# Fitting an antibody to a barstar-domain surface

A surface that mixes exposed hydrocarbon with charged groups poses a chemical problem: a binder must cover the nonpolar patches while compensating any polar group it strips of water. Here that surface belongs to a bacterial protein containing a barstar (barnase inhibitor) domain, and the binder is an antibody Fv.

Target sequence: MPHTATADPFGPVIFTYSRRQAIEDGVLVDVTEAAREAGFRIPVALSRNAWNRLVALPDGYRGFQDEAGRLWDVLWMARHHALRAADSDRVTMCVLVRDVRKDLRDSDRPPRRHFPIVAIGPGDHAEPVITIMFPEDD

Starting design: VH: QVQLVQSGAEVKKPGASVKVSCKAFGYTFTKYVMHWVRQAPGQGLEWVGWIIPKNGETNYAQKFQGRVTMTRDTSISTAYMELSRLRSDDTAVYYCARNSLLEPYFDIWGQGTMVTVSS VL: DIQMTQSPSSVSASVGDRVTIACRASESISIYLNWYQQRPGKAPQLLIYAADDLHSGVPSRFSGSGSGTDFTLTINSLQPEDFATYYCQQSYKTPYTFGGGTKLEIK

All structures and effects on binding are computed, not measured. Binder residues are marked heavy or light and numbered sequentially along each chain.

The target site combines nonpolar residues (I42, I120, P122, A126, P128) with two arginines (R36, R41), an acidic loop (D87 to D89) and a histidine (H125). Each trial makes swaps in the incumbent, the best design so far, and is compared with it.

## Polar contacts and their neighbors

Trial 1. With light Y32W/Y96F, the binder is expected to bind less tightly. Light Y96 rests against target H125 and hydrogen-bonds to its backbone, while light Y32 only grazes the target around R36 and P43. Phenylalanine lacks the bonding hydroxyl, a plausible cost, though the larger tryptophan may also contribute. The variant cannot be placed reliably, so its contacts are unknown.

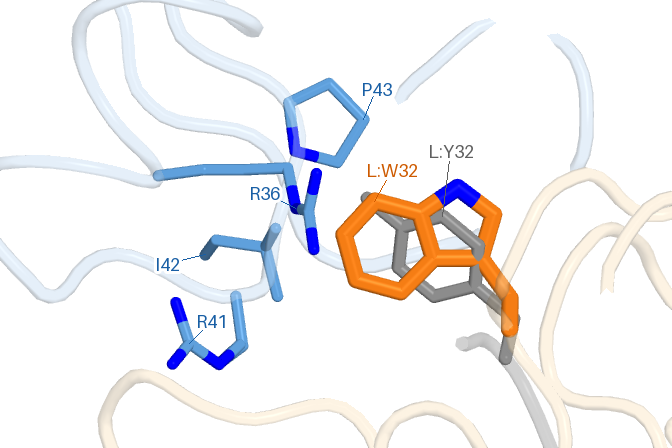
Light Y32W near target R36, R41, I42 and P43, with the old side chain gray, the new one orange and target residues blue. Throughout, dashed lines are the polar contacts of just the one model drawn; a bond that most other predictions lack is treated as absent in the text.

Trial 2. Carrying heavy Y32F and light K93G, the binder underperforms the incumbent in prediction. Heavy Y32 hydrogen-bonds to target D87, and light K93 lies against target H125. No dependable pose emerges, but the swaps remove a hydroxyl and an entire side chain, and either loss could matter.

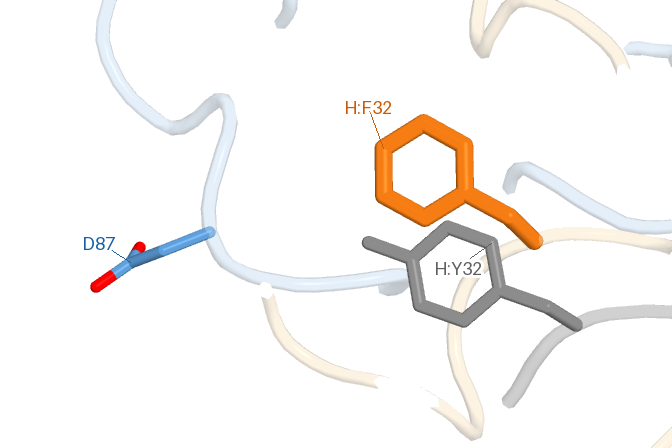
Heavy Y32F beside target D87.

Trial 3. The computed effect of heavy Y32F/L102M is to weaken binding. The hydroxyl facing target D87 is again removed, and flexible methionine replaces a branched leucine seated on target A86 and I120. The pose is uncertain. Two setbacks sharing heavy Y32F cast suspicion on it, but neither isolates it.

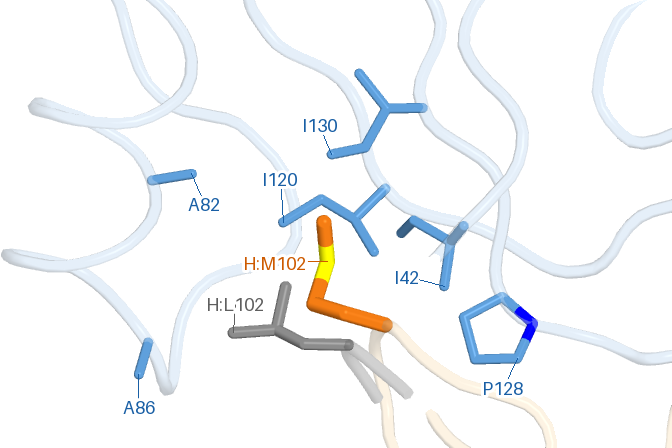
Heavy L102M laid onto the earlier design's pose, near target A82, A86 and I120.

Trial 4. For heavy S100W with light S30Q, predicted binding is worse than the incumbent's. Heavy S100 just brushes target P128, and light S30 hydrogen-bonds to target R36. Tryptophan may need more room than exists, or glutamine may overshoot the arginine; there is no trustworthy pose to decide.

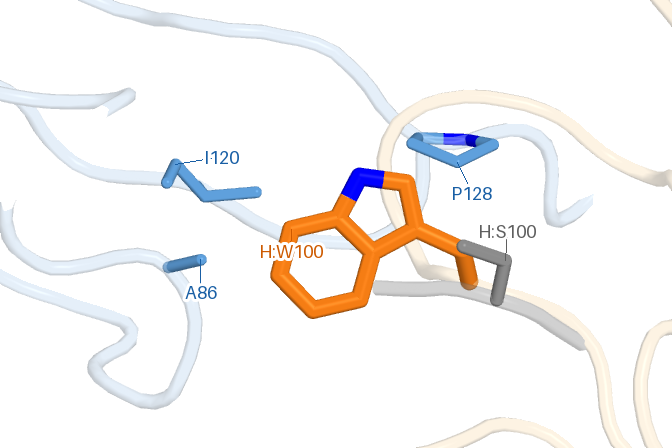
Heavy S100W laid onto the earlier design's pose, near target A86, I120 and P128.

Trial 5. With heavy P104I and light D53P, looser binding is expected. Heavy P104 sits against target I42, and light D53 forms a salt bridge with target R41. The new contacts are unresolved, but the charge pair is necessarily lost, and removing one proline while adding another could reshape both loops.

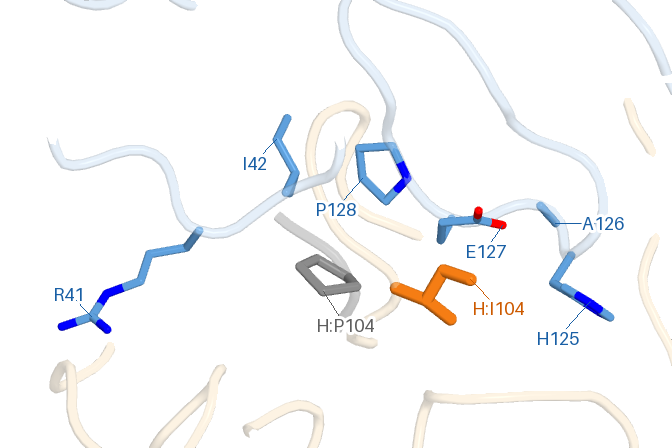
Heavy P104I laid onto the earlier design's pose, near target R41, I42 and H125 to P128.

Trial 6. Light K93S leaves the binder trailing the incumbent in modelled binding. Lysine's long hydrocarbon stem offers a surface for target H125 that serine is probably too short to supply. Although the variant has no settled pose, this single swap suggests that the contact is useful.

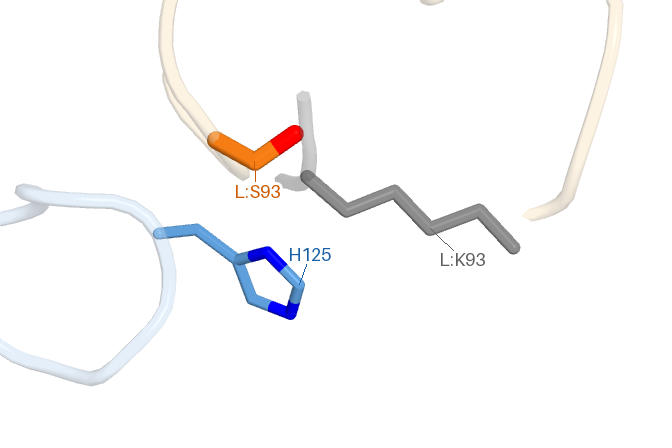
Light K93S beside target H125.

## The heavy chain over the target's strands

Trial 7. What heavy E57H is predicted to do is weaken binding. Heavy E57 has no persistent partner on the target, and the variant cannot be positioned with confidence, so the contacts do not explain this result.

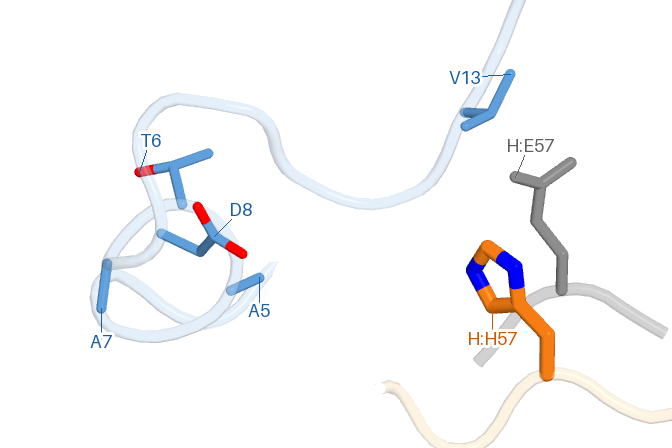
Heavy E57H with target A5 to D8 and V13.

Trial 8. For heavy I52T with light A50S, the computed interface is poorer than the incumbent's. Heavy I52 meets the ring of target P122, and light A50 lies against target R41. Both swaps put hydroxyls at nonpolar contacts, perhaps a poor trade, though the resulting arrangement is unclear. The starting design remains the incumbent.

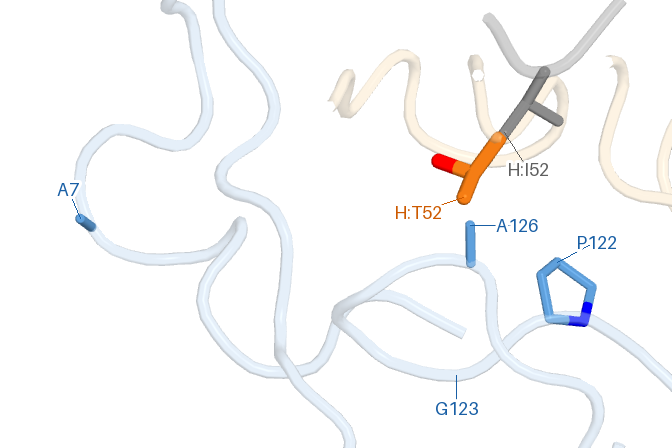
Heavy I52T near target P122, G123 and A126.

Trial 9. With heavy K31M/V33W, the binder is expected to bind more tightly. Where valine touched target A126, tryptophan spreads across G121, P122, E127 and P128. Glycine and proline offer surfaces well suited to a broad aromatic ring. Methionine settles against target D87, which lysine only skimmed.

Nearby, heavy W50 gains contact with target P122 and a hydrogen bond to the A126 backbone, heavy N59 reaches target A126, and heavy Y32 loses its bond to target D87. Wider packing probably explains the gain, but the credit cannot be divided. Both swaps carry forward.

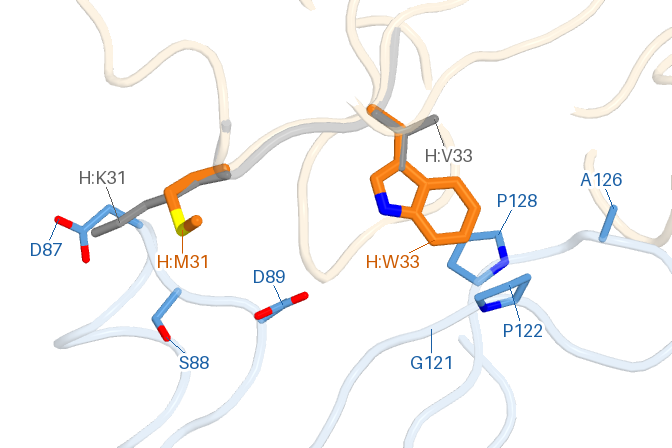
Heavy K31M/V33W, with the old binder laid onto the new pose, near target D87, G121, P122 and P128.

Trial 10. Carrying heavy W33N and light I31S, the binder falls far below the incumbent in prediction. The swaps remove the ring covering target G121, P122, E127 and P128, along with the isoleucine lying against target R36. No reliable pose remains, plausibly because small polar side chains leave both patches uncovered.

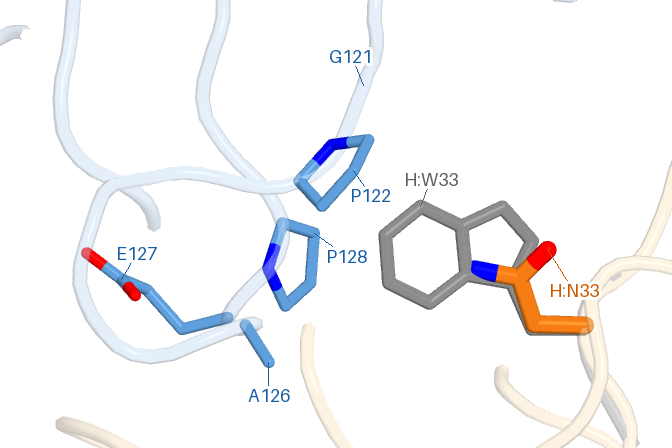
Heavy W33N laid onto the earlier design's pose, near target G121, P122, E127 and P128.

## The third heavy loop and its surroundings

Trial 11. The modelled effect of heavy L101R is weaker binding. Leucine makes a nonpolar contact with target I120, and the arginine's placement is uncertain. In this incumbent, its charged tip may lack a partner that repays the cost of shedding water.

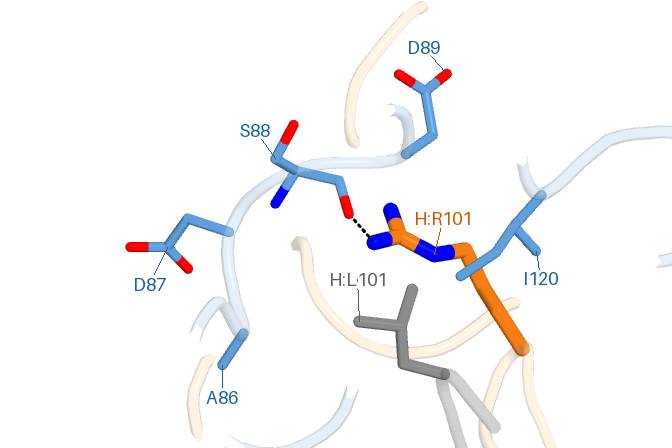
Heavy L101R near target A86 to D89 and I120.

Trial 12. For heavy L101H/L102E, predicted binding is far worse than the incumbent's. Both leucines touch target I120, and heavy L102 also covers target A82 and L83 on a helix. A carboxylate is probably ill suited to this hydrophobic patch, but the pose is unresolved and histidine may share the blame.

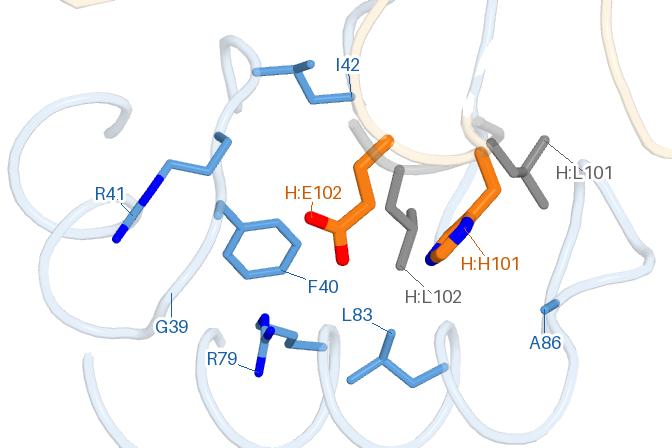
Heavy L101H/L102E laid onto the earlier design's pose, near target I42, R79, L83 and A86.

Trial 13. With heavy N99L, tighter binding is expected. Asparagine scarcely reaches target P128, whereas leucine fits against its ring. The two side chains are similar in size, so the gain likely comes from presenting hydrocarbon to proline in place of a polar amide. Heavy L99 joins the incumbent.

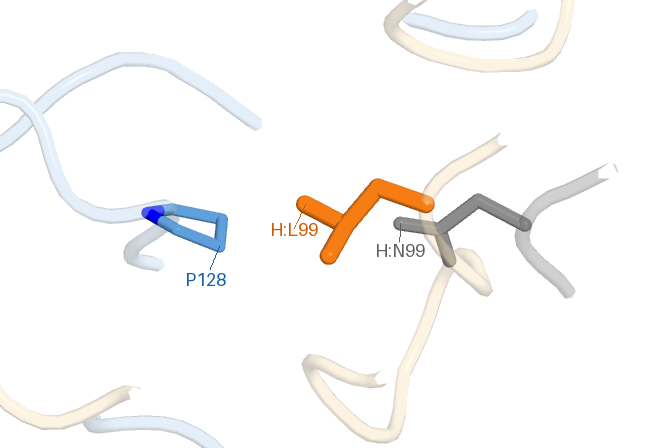
Heavy N99L beside target P128.

Trial 14. Carrying heavy L101R and light S91L, the binder is predicted to outperform the incumbent by a wide margin. Arginine keeps the contact with target I120 and adds a hydrogen bond to the S88 backbone, a combination suited to its long stem and polar tip. Light L91 only grazes target E127, where serine had no steady contact. The bond to the target A126 backbone passes from heavy W50 to heavy H35, heavy W50 trades target P122 for H125, and heavy N59 leaves target A126.

Heavy L101R alone is unfavorable in trial 11, so context appears to matter. Heavy L99 or light L91 may help seat the arginine, or light L91 may supply the gain indirectly. Both swaps carry forward.

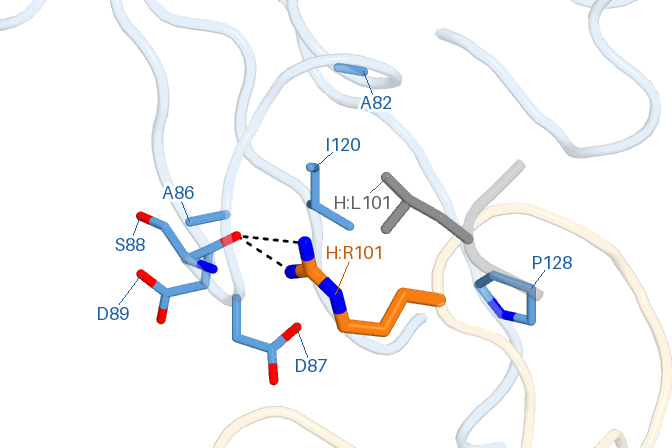
Heavy L101R near target D87, S88, D89 and I120.

## Around the target's arginines and histidine

Trial 15. The computed effect of light S30W is to leave binding about as it is. Serine's hydrogen bond to target R36 gives way to tryptophan lying against target E33, apparently an even exchange. The incumbent keeps serine.

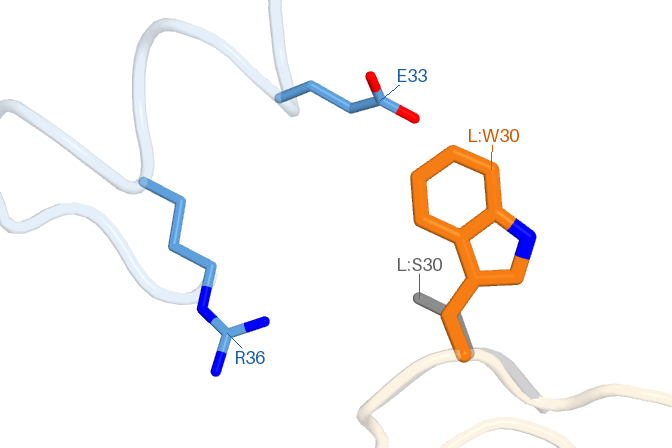
Light S30W near target E33 and R36.

Trial 16. For heavy H35M/P104Q, modelled binding is far worse than the incumbent's. Heavy H35 hydrogen-bonds to the target A126 backbone, and heavy P104 nestles against target R41 and I42. Methionine is a poor hydrogen-bond partner, and glutamine gives up proline's compact rigidity. Either could account for the loss, and the variant has no clear pose.

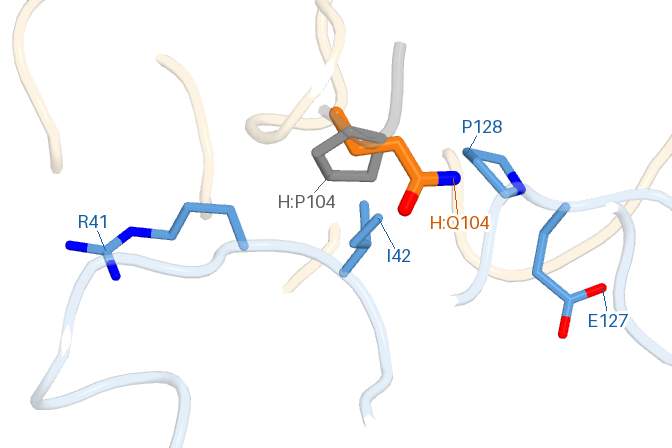
Heavy P104Q near target R41, I42, E127 and P128.

Trial 17. With heavy W33T and light T94L, the binder is expected to bind about as tightly. Threonine gives up tryptophan's broad coverage and merely brushes target A126. Light L94 still touches target H125 but loses the hydrogen bonds to it. Heavy H35 also loses its bond to target A126, and heavy I52 and light Y96 no longer press on target P122 and H125, respectively, while light Y49 gains contact with target R41. The contacts do not explain why so many losses cost so little. The incumbent stays.

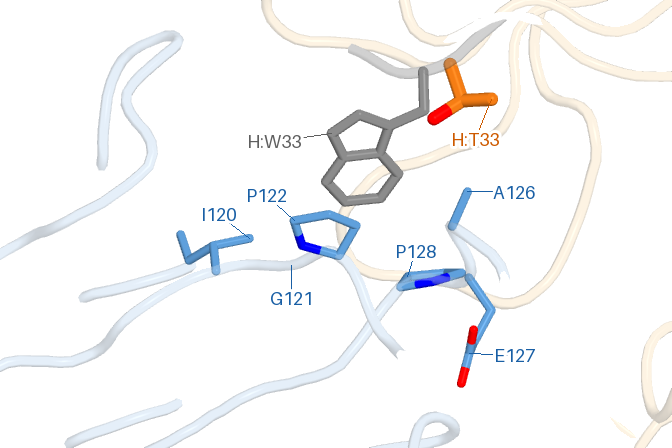
Heavy W33T near target G121, P122, A126 and P128.

## The whole interface

The highest-ranked variant is that of trial 14, with heavy K31M/V33W/N99L/L101R and light S91L. It is predicted to bind far better than the starting design, through a confidently modelled interface.

Final design: VH: QVQLVQSGAEVKKPGASVKVSCKAFGYTFTMYWMHWVRQAPGQGLEWVGWIIPKNGETNYAQKFQGRVTMTRDTSISTAYMELSRLRSDDTAVYYCARLSRLEPYFDIWGQGTMVTVSS VL: DIQMTQSPSSVSASVGDRVTIACRASESISIYLNWYQQRPGKAPQLLIYAADDLHSGVPSRFSGSGSGTDFTLTINSLQPEDFATYYCQQLYKTPYTFGGGTKLEIK

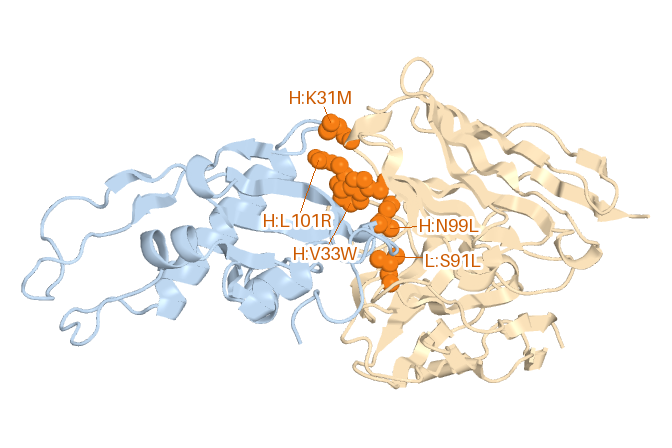
The final complex, with the target pale blue, the binder pale orange and side chains that differ from the start as orange spheres.

The predictions favor nonpolar cover at the center of the site: heavy L99 on target P128, heavy L102 on target A82, L83 and I120, heavy I52 on target P122, and heavy P104 on target I42. Heavy L99 has the cleanest support, coming from a single swap. Heavy W33 adds broad coverage, although threonine is tolerated there alongside light L94.

Around this center, the favored design matches the target's polar groups. Heavy T28 and Y32 hydrogen-bond to target D87 in the final model, with heavy M31 alongside. Heavy K54 pairs with target D89, and light D53 with target R41. Heavy H35 and R101 bond to the target backbone, the arginine being favored only in the company of heavy L99 and light L91. Light K93, T94 and Y96 surround target H125, while light position 30 accepts serine or tryptophan.

The predictions discourage shortening light K93 to serine or placing histidine at heavy position 57. Less certainly, because the evidence comes from paired swaps, they also disfavor removing the bonding tyrosine hydroxyls, replacing heavy P104, and putting a charge on the hydrophobic patch beneath heavy L102.